Designing a nanobody against an archaeal phosphotyrosine phosphatase domain

The target is an archaeal phosphotyrosine protein phosphatase I domain-containing protein: MNILFVCKWNRFRSKVAEAIFNKINKNPRYKAQSCGFLPGLEISRDIIKAAKESGFPISKKQQGIDFKLLMWSDIIVIVADDIPKEMFERIHQINSKKVIFLGIKDVFGADTEKRKNTIKLIKENMEQLIGKI

The starting nanobody, numbered sequentially along its chain: QVQLQESGGGLVQAGGSLRLSCAASGTIFSIYSMGWYRQAPGKERELVAGINTRGRPTYADSVKSRFTISRDNAKNTVYLQMNSLKPEDTAVYYCAALLVRPGLLFYWGQGTQVTVSS

Co-folded model of the target and the binder:
């Protein structure tokens, strides 16, 4: 069972969701990856630091959504709130797979406290997700 | 803006072969990842094969080794060579184009019927 976490840039929200899922998931049948709709925004040191200090270190590896990831995935989790509705409808039409929408806002700039609060929110959503699957 | 037109479908006996083509117009073909989906009656549409902009293919397990996806950027065309066809391959086959750039762009073709008789 393969889970694909998606956000806009694959720099924060989906990276953290993947890291949290991998740390707290106890079922070895589930595998996770993450990707973004748009390439080009790098993962800043502030994001890496906030994730590490929250207990969920992330790698700098980034990737865009493509047919390989769509074919690999069984469940698609749209972590981000900033995905237009028509993009969501197009993703659903690409696959007959289960699509889950979390609606989590991005954090820009050096607001470390807001980043850590967002990581806590993602963690709560990952705990709920694991309880459902 | 991207228009996709499939061709090459038809009726074929089990064990036979067909080659599907998909012609693209209205954009720069070489920057799109291309794919083939299929939908059998009463079933959900499923991804069959994909090919990225560098020509690397990916296949569903059900068709791996029997189907080959390829692209010709000079002709703005993607192909699906289907060998060793089975009745369960009967479906409408759809060409798809995907661009991951500012925004996500995804386009379908009209579909072409493939019918595999036993």
């Amino acid at each position: 069972m393969n889970i694909l976490f998606v956000c806009k840039w694959n720099r924060f929200r989906s990276k953290v969701a993947e890291a949290i899922f991998n740390k707290i998931n106890k079922n070895p049948r589930y595998k996770a990856q993450s990707c973004g709709f748009l390439p080009g925004l790098e993962i800043s040191r502030d994001i890496i630091k906030a994730a590490k200090e929250s207990g969920f270190p992330i790698s700098k590896k980034q990737q865009g959504i493509d047919f390989k990831l769509l074919m690999w995935s069984d469940i698609i989790v749209i972590v981000a709130d900033d995905i237009p509705k028509e993009m969501f409808e197009r993703i659903h039409q690409i696959n007959s797979k289960k699509v889950i929408f979390l609606g989590i806002k991005d954090v820009f700039g050096a607001d470390t406290e807001k980043r850590k609060n967002t990581i806590k929110l993602i963690k709560e959503n990952m705990e709920q997700l694991i309880g459902k699957i | 803006q991207v228009q996709l037109q499939e061709s090459g479908g038809g009726l074929v006996q089990a064990g036979g072969s067909l080659r599907l083509s998909c012609a693209a117009s209205g954009t720069i073909f070489s920057i799109y990842s291309m794919g083939w989906y299929r939908q059998a009656p009463g079933k959900e549409r499923e991804l069959v094969a994909g090919i990225n902009t560098r020509g690397r293919p990916t296949y569903a397990d059900s068709v791996k080794s029997r189907f080959t996806i390829s692209r010709d950027n000079a002709k703005n065309t993607v192909y699906l060579q289907m060998n060793s066809l089975k009745p369960e391959d009967t479906a409408v086959y759809y060409c798809a184009a995907l661009l991951v750039r500012p925004g996500l762009l995804f386009y379908w073709g009209q579909g072409t019927q493939v019918t595999v008789s036993s």

Nothing here was measured: all structures and effects on binding are computed predictions.

How does G35R affect this binder compared with the starting design, our running best? The binder's Gly35, in CDR1, only grazes the target's Phe67.

Prediction: It probably underperforms by a wide margin. No reliable binding pose emerges, perhaps because a long, charged arginine cannot fit where glycine lies beside the aromatic ring.

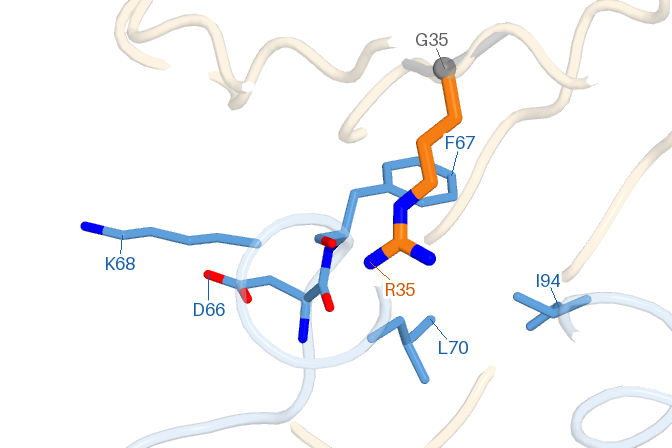
G35R laid onto the earlier pose near the target's Phe67, with the old side chain gray, the new one orange and target residues blue. Throughout, dashed lines are the polar contacts of just the one model drawn; only those that persist from model to model count as bonds in the text.

Do Y59W, P102L and F106Y leave affinity intact? Tyr59 in CDR2 brushes the target's Met71. In CDR3, Pro102 brushes the target's Leu38, and Phe106 rests against its Phe67 and Ile94.

Prediction: No, affinity drops, and the pose is uncertain. Tyrosine's hydroxyl may suit that greasy patch poorly, but any of the three mutations could be responsible.

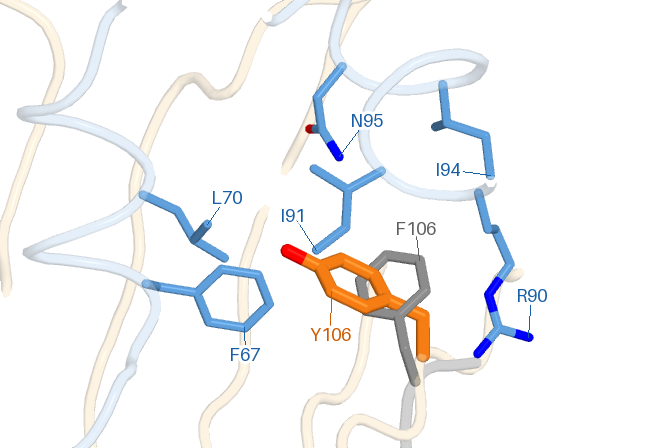
F106Y near the target's Phe67, Arg90 and Ile94.

Would swapping in S33V, Y59M and A97D improve our hit? Ser33 in CDR1 sits against the target's Phe67, Ala97 in CDR3 grazes that ring, and Tyr59 brushes the target's Met71.

Prediction: No, a large setback, with no dependable pose. Burying aspartate's charge near a hydrophobic ring could be costly, though its effect is not isolated.

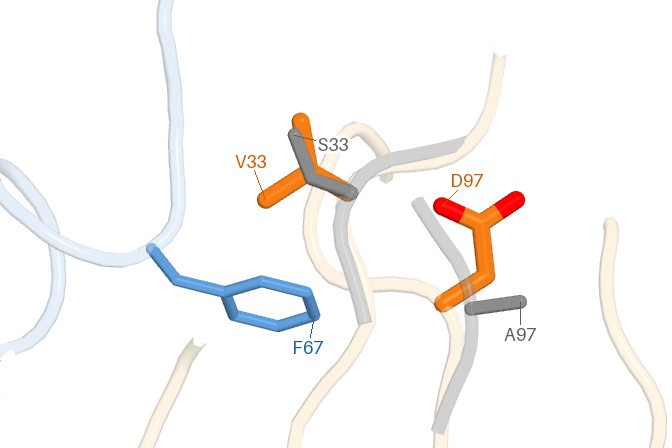
S33V and A97D laid onto the earlier pose beside the target's Phe67.

Are I31L, T58A and V100T likely to make the binder stickier? Ile31 in CDR1 makes no lasting contact. Thr58 in CDR2 leans on the target's Lys68 and Met71, and Val100 in CDR3 on its Phe37 and Ile65.

Prediction: Yes, likely stickier, and this becomes the running best. Leu31 still has no steady partner, Ala58 keeps only Lys68, and Thr100 just skims Phe37, Leu38 and Ile65. The binder's Arg101 gains packing on the target's Pro39, while framework Trp108 loses the target's Ile94. These contacts do not clearly explain the gain or single out a mutation.

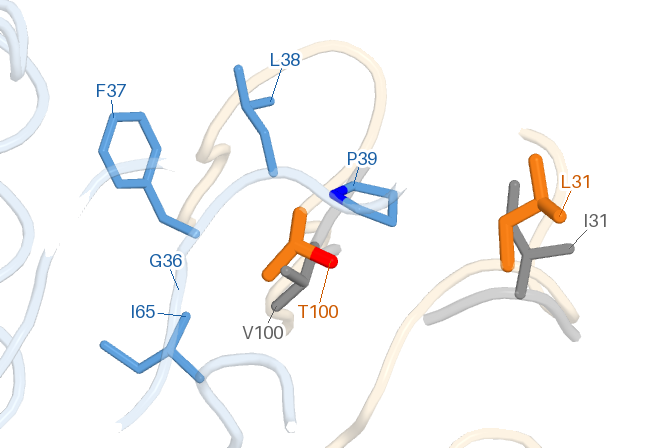
V100T and I31L, shown with the target's Phe37, Leu38 and Ile65.

How does L98A compare with the running best? Leu98 in CDR3 lies against the target's Asp66 and Phe67.

Prediction: It probably performs far worse. The model cannot place the binder with confidence. Leucine likely fills a space beside Phe67 that alanine's methyl group leaves empty.

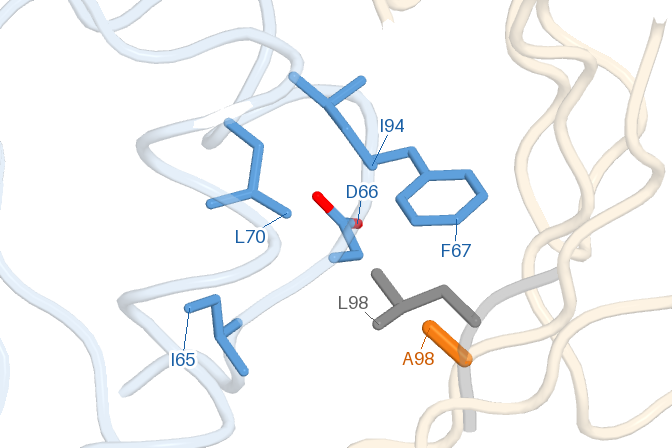
L98A near the target's Asp66 and Phe67.

Does T100L leave affinity intact? The binder's Thr100 has only glancing contact with the target's Phe37, Leu38 and Ile65.

Prediction: No, affinity actually increases, and Leu100 joins the running best. It settles against the target's Phe37 and Gly64, although framework Tyr37 loses its packing on the target's Ile94. A longer, nonpolar side chain probably covers these loops better than short, polar threonine.

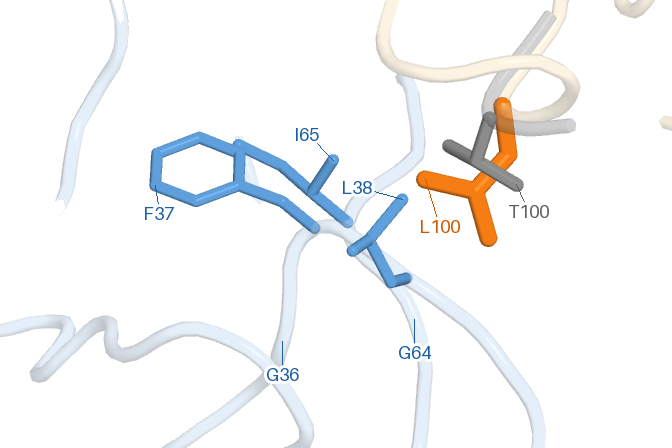
T100L near the target's Phe37 and Gly64.

Would swapping in S33V, A58K and Y59W improve our hit? Ser33 contacts the target's Phe67, Ala58 rests on its Lys68, and Tyr59 grazes its Met71.

Prediction: No, a major setback, and no trustworthy pose. Lys58 might repel the target's Lys68, but the other two mutations have also appeared in weaker designs, so the cause remains open.

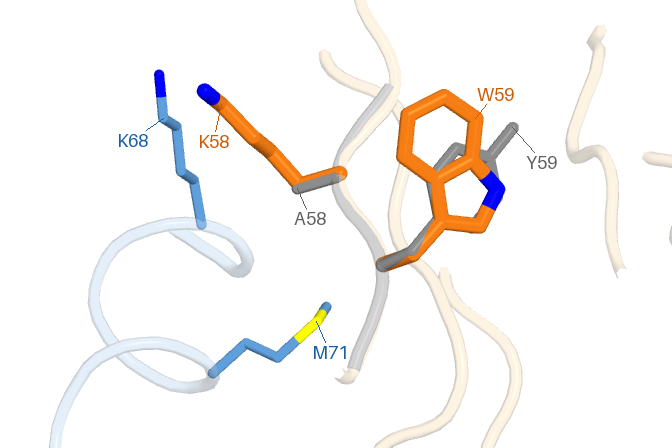
A58K and Y59W laid onto the earlier pose by the target's Lys68 and Met71.

Are S33G, L98F and G103F likely to make the binder stickier? Ser33 and Leu98 both meet the target's Phe67, and Leu98 also its Asp66. Gly103 in CDR3 skims the target's Phe37, Leu38 and Met87.

Prediction: No, likely much less sticky. The pose is unresolved. Two added rings may crowd CDR3, while Gly33 gives up a side chain that touched Phe67.

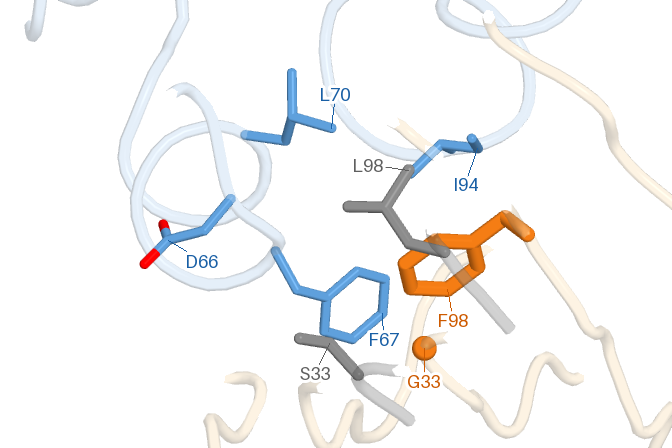
L98F and S33G near the target's Asp66 and Phe67.

How does F106I compare with the running best? The binder's Phe106 now lies against the target's Phe67, Gln93 and Ile94.

Prediction: It probably falls far short. Ile106 keeps only Ile94. The lost packing may matter, though that need not mean this position requires a ring.

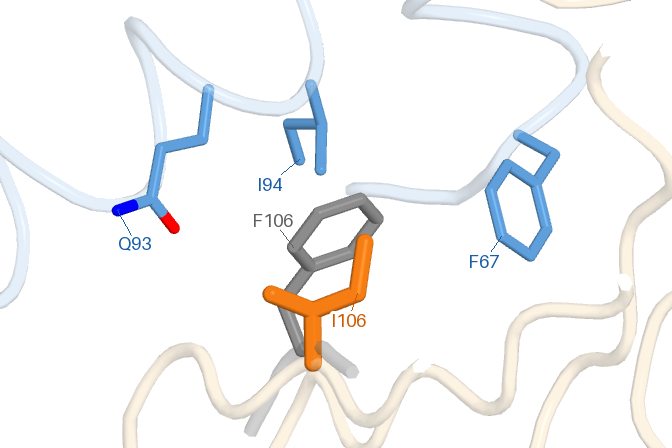
F106I beside the target's Phe67, Gln93 and Ile94.

Do S33I, M34V and G103I leave affinity intact? In CDR1, Ser33 rests on the target's Phe67 and Met34 grazes it. Gly103 lightly touches the target's Phe37, Leu38 and Met87.

Prediction: No, affinity drops sharply, and no convincing pose is found. Branched isoleucines may be too bulky for these two small sites, and Val34 could disturb the nanobody's own core.

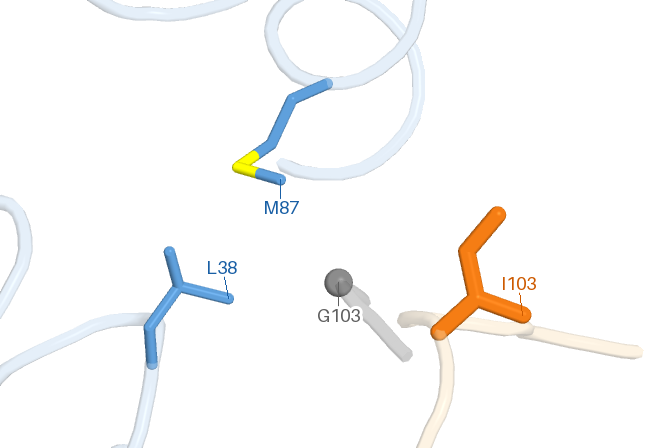
G103I laid onto the earlier pose near the target's Leu38 and Met87.

Would swapping in Y59F, L98Q and L105Y improve our hit? Tyr59 brushes the target's Met71, Leu98 presses on its Asp66 and Phe67, and Leu105 in CDR3 skims its Arg90.

Prediction: No, a large setback, without a reliable pose. A polar amide in place of Leu98 is a plausible cause, consistent with a need for snug hydrophobic contact there, but it is not tested alone.

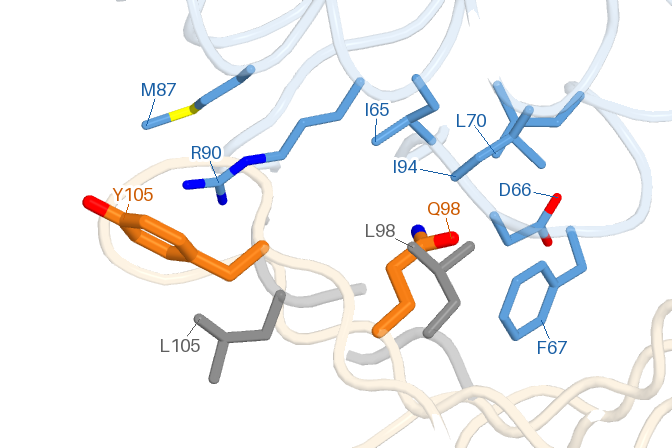
L98Q and L105Y, shown with the target's Asp66, Phe67 and Arg90.

Are G35A, L98F and L104F likely to make the binder stickier? Gly35 grazes the target's Phe67, and Leu98 contacts its Asp66 and Phe67. Leu104 in CDR3 nestles against the target's Phe37 and Met87, and its backbone hydrogen-bonds to Arg90.

Prediction: No, likely far less sticky. The binder has no clear placement. All three mutations add bulk, so together they may overfill the interface.

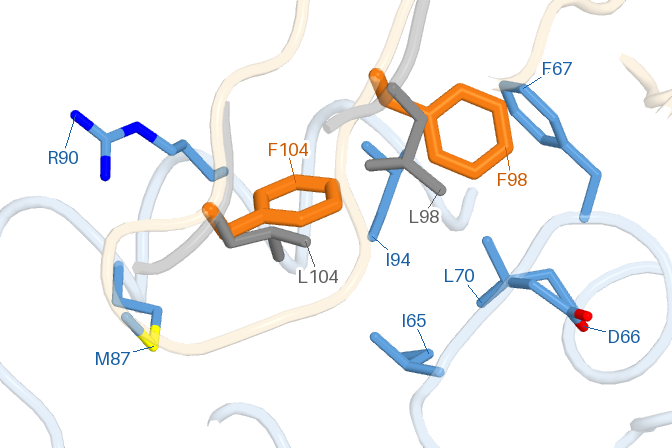
L104F and L98F laid onto the earlier pose near the target's Phe67, Met87 and Arg90.

How does the design with Y59R, L105K and F106E compare with the running best? Tyr59 and Leu105 lightly touch the target's Met71 and Arg90, respectively, while Phe106 contacts its Phe67, Gln93 and Ile94.

Prediction: It probably underperforms badly, and its pose is uncertain. Glu106 would bring charge to a largely hydrophobic patch, and Lys105 could repel Arg90.

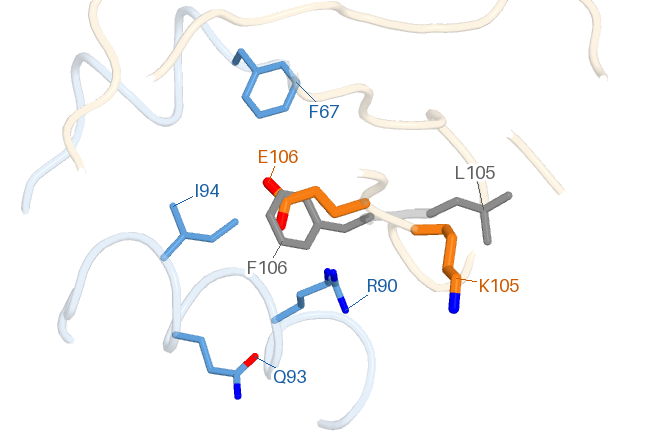
F106E and L105K near the target's Phe67, Arg90 and Ile94.

Do L100W, G103L and F106G leave affinity intact? Leu100 sits on the target's Phe37 and Gly64, Gly103 skims its Phe37, Leu38 and Met87, and Phe106 meets its Phe67, Gln93 and Ile94.

Prediction: No, affinity falls steeply, with no dependable pose. Trp100 and Leu103 may crowd the surface around Phe37, while Gly106 has no side chain to offer Ile94.

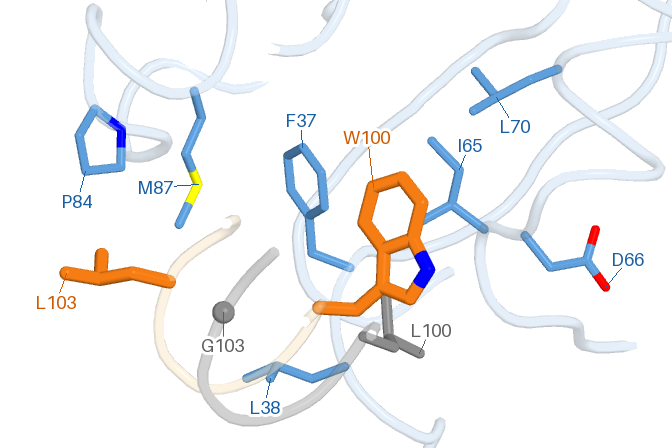
L100W and G103L near the target's Phe37, Leu38 and Met87.

Would swapping in Y59H, P102G and F106V improve our hit? Tyr59 grazes the target's Met71, Pro102 now has no steady contact, and Phe106 lies on the target's Phe67, Gln93 and Ile94.

Prediction: Yes, an improvement, and all three mutations enter the running best. His59 still grazes Met71, Gly102 brushes the target's Leu38, and Val106 fits against Arg90 and Ile94. The binder's Tyr37 regains packing on Ile94, while its Arg101 loses the target's Pro39. Glycine might let CDR3 resettle around the smaller valine, but no mutation is isolated. Val106 gives up Phe67 just as Ile106 did, so that loss alone cannot explain their different outcomes.

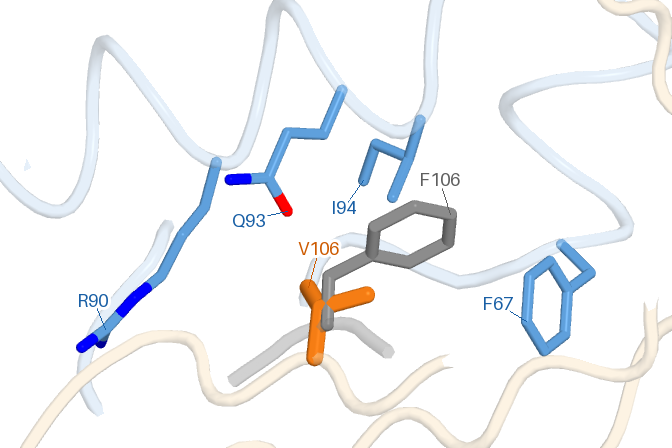
F106V near the target's Arg90 and Ile94.

The best design overall carries I31L, T58A, Y59H, V100L, P102G and F106V. It is predicted to bind far better than the start, with moderate confidence in its interface: QVQLQESGGGLVQAGGSLRLSCAASGTIFSLYSMGWYRQAPGKERELVAGINTRGRPAHADSVKSRFTISRDNAKNTVYLQMNSLKPEDTAVYYCAALLLRGGLLVYWGQGTQVTVSS

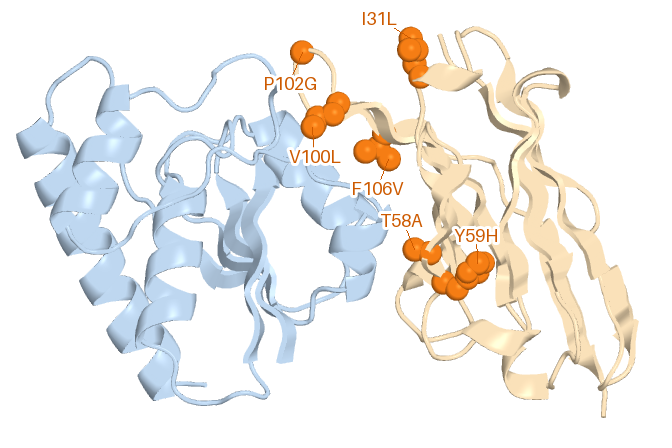
The final complex, with the target pale blue, the binder pale orange and side chains that differ from the start as orange spheres.

The predictions favor a close, mostly hydrophobic fit around the target's Phe67, held by the binder's Ser33, Leu98 and framework Tyr37 and Leu47. Leucine looks best at 98, and serine at 33, though replacements for Ser33 appear only in combinations. Nearby, Leu47 also covers the target's Met71, and small Ala58 meets its Lys68.

On the target's Phe37 and Gly64, they favor a medium-sized nonpolar residue at binder position 100, where leucine gives the only gain traced to one mutation. Along the target's helix from Arg90 to Ile94, Leu104 and Val106 supply nonpolar packing, with valine favored only in the company of His59 and Gly102. Hydrogen bonds link the Leu104 backbone to Arg90, Tyr37 to the Ile94 backbone, and Trp108 to Gln93, while framework Glu44 rests on the target's Ser96.

The predictions most clearly disfavor arginine at binder position 35, alanine at 98 and isoleucine at 106 on its own. More tentatively, they argue against bulk in place of Gly103, larger rings at 98, 100 or 104, and new charges beside the target's hydrophobic patches or like-charged residues.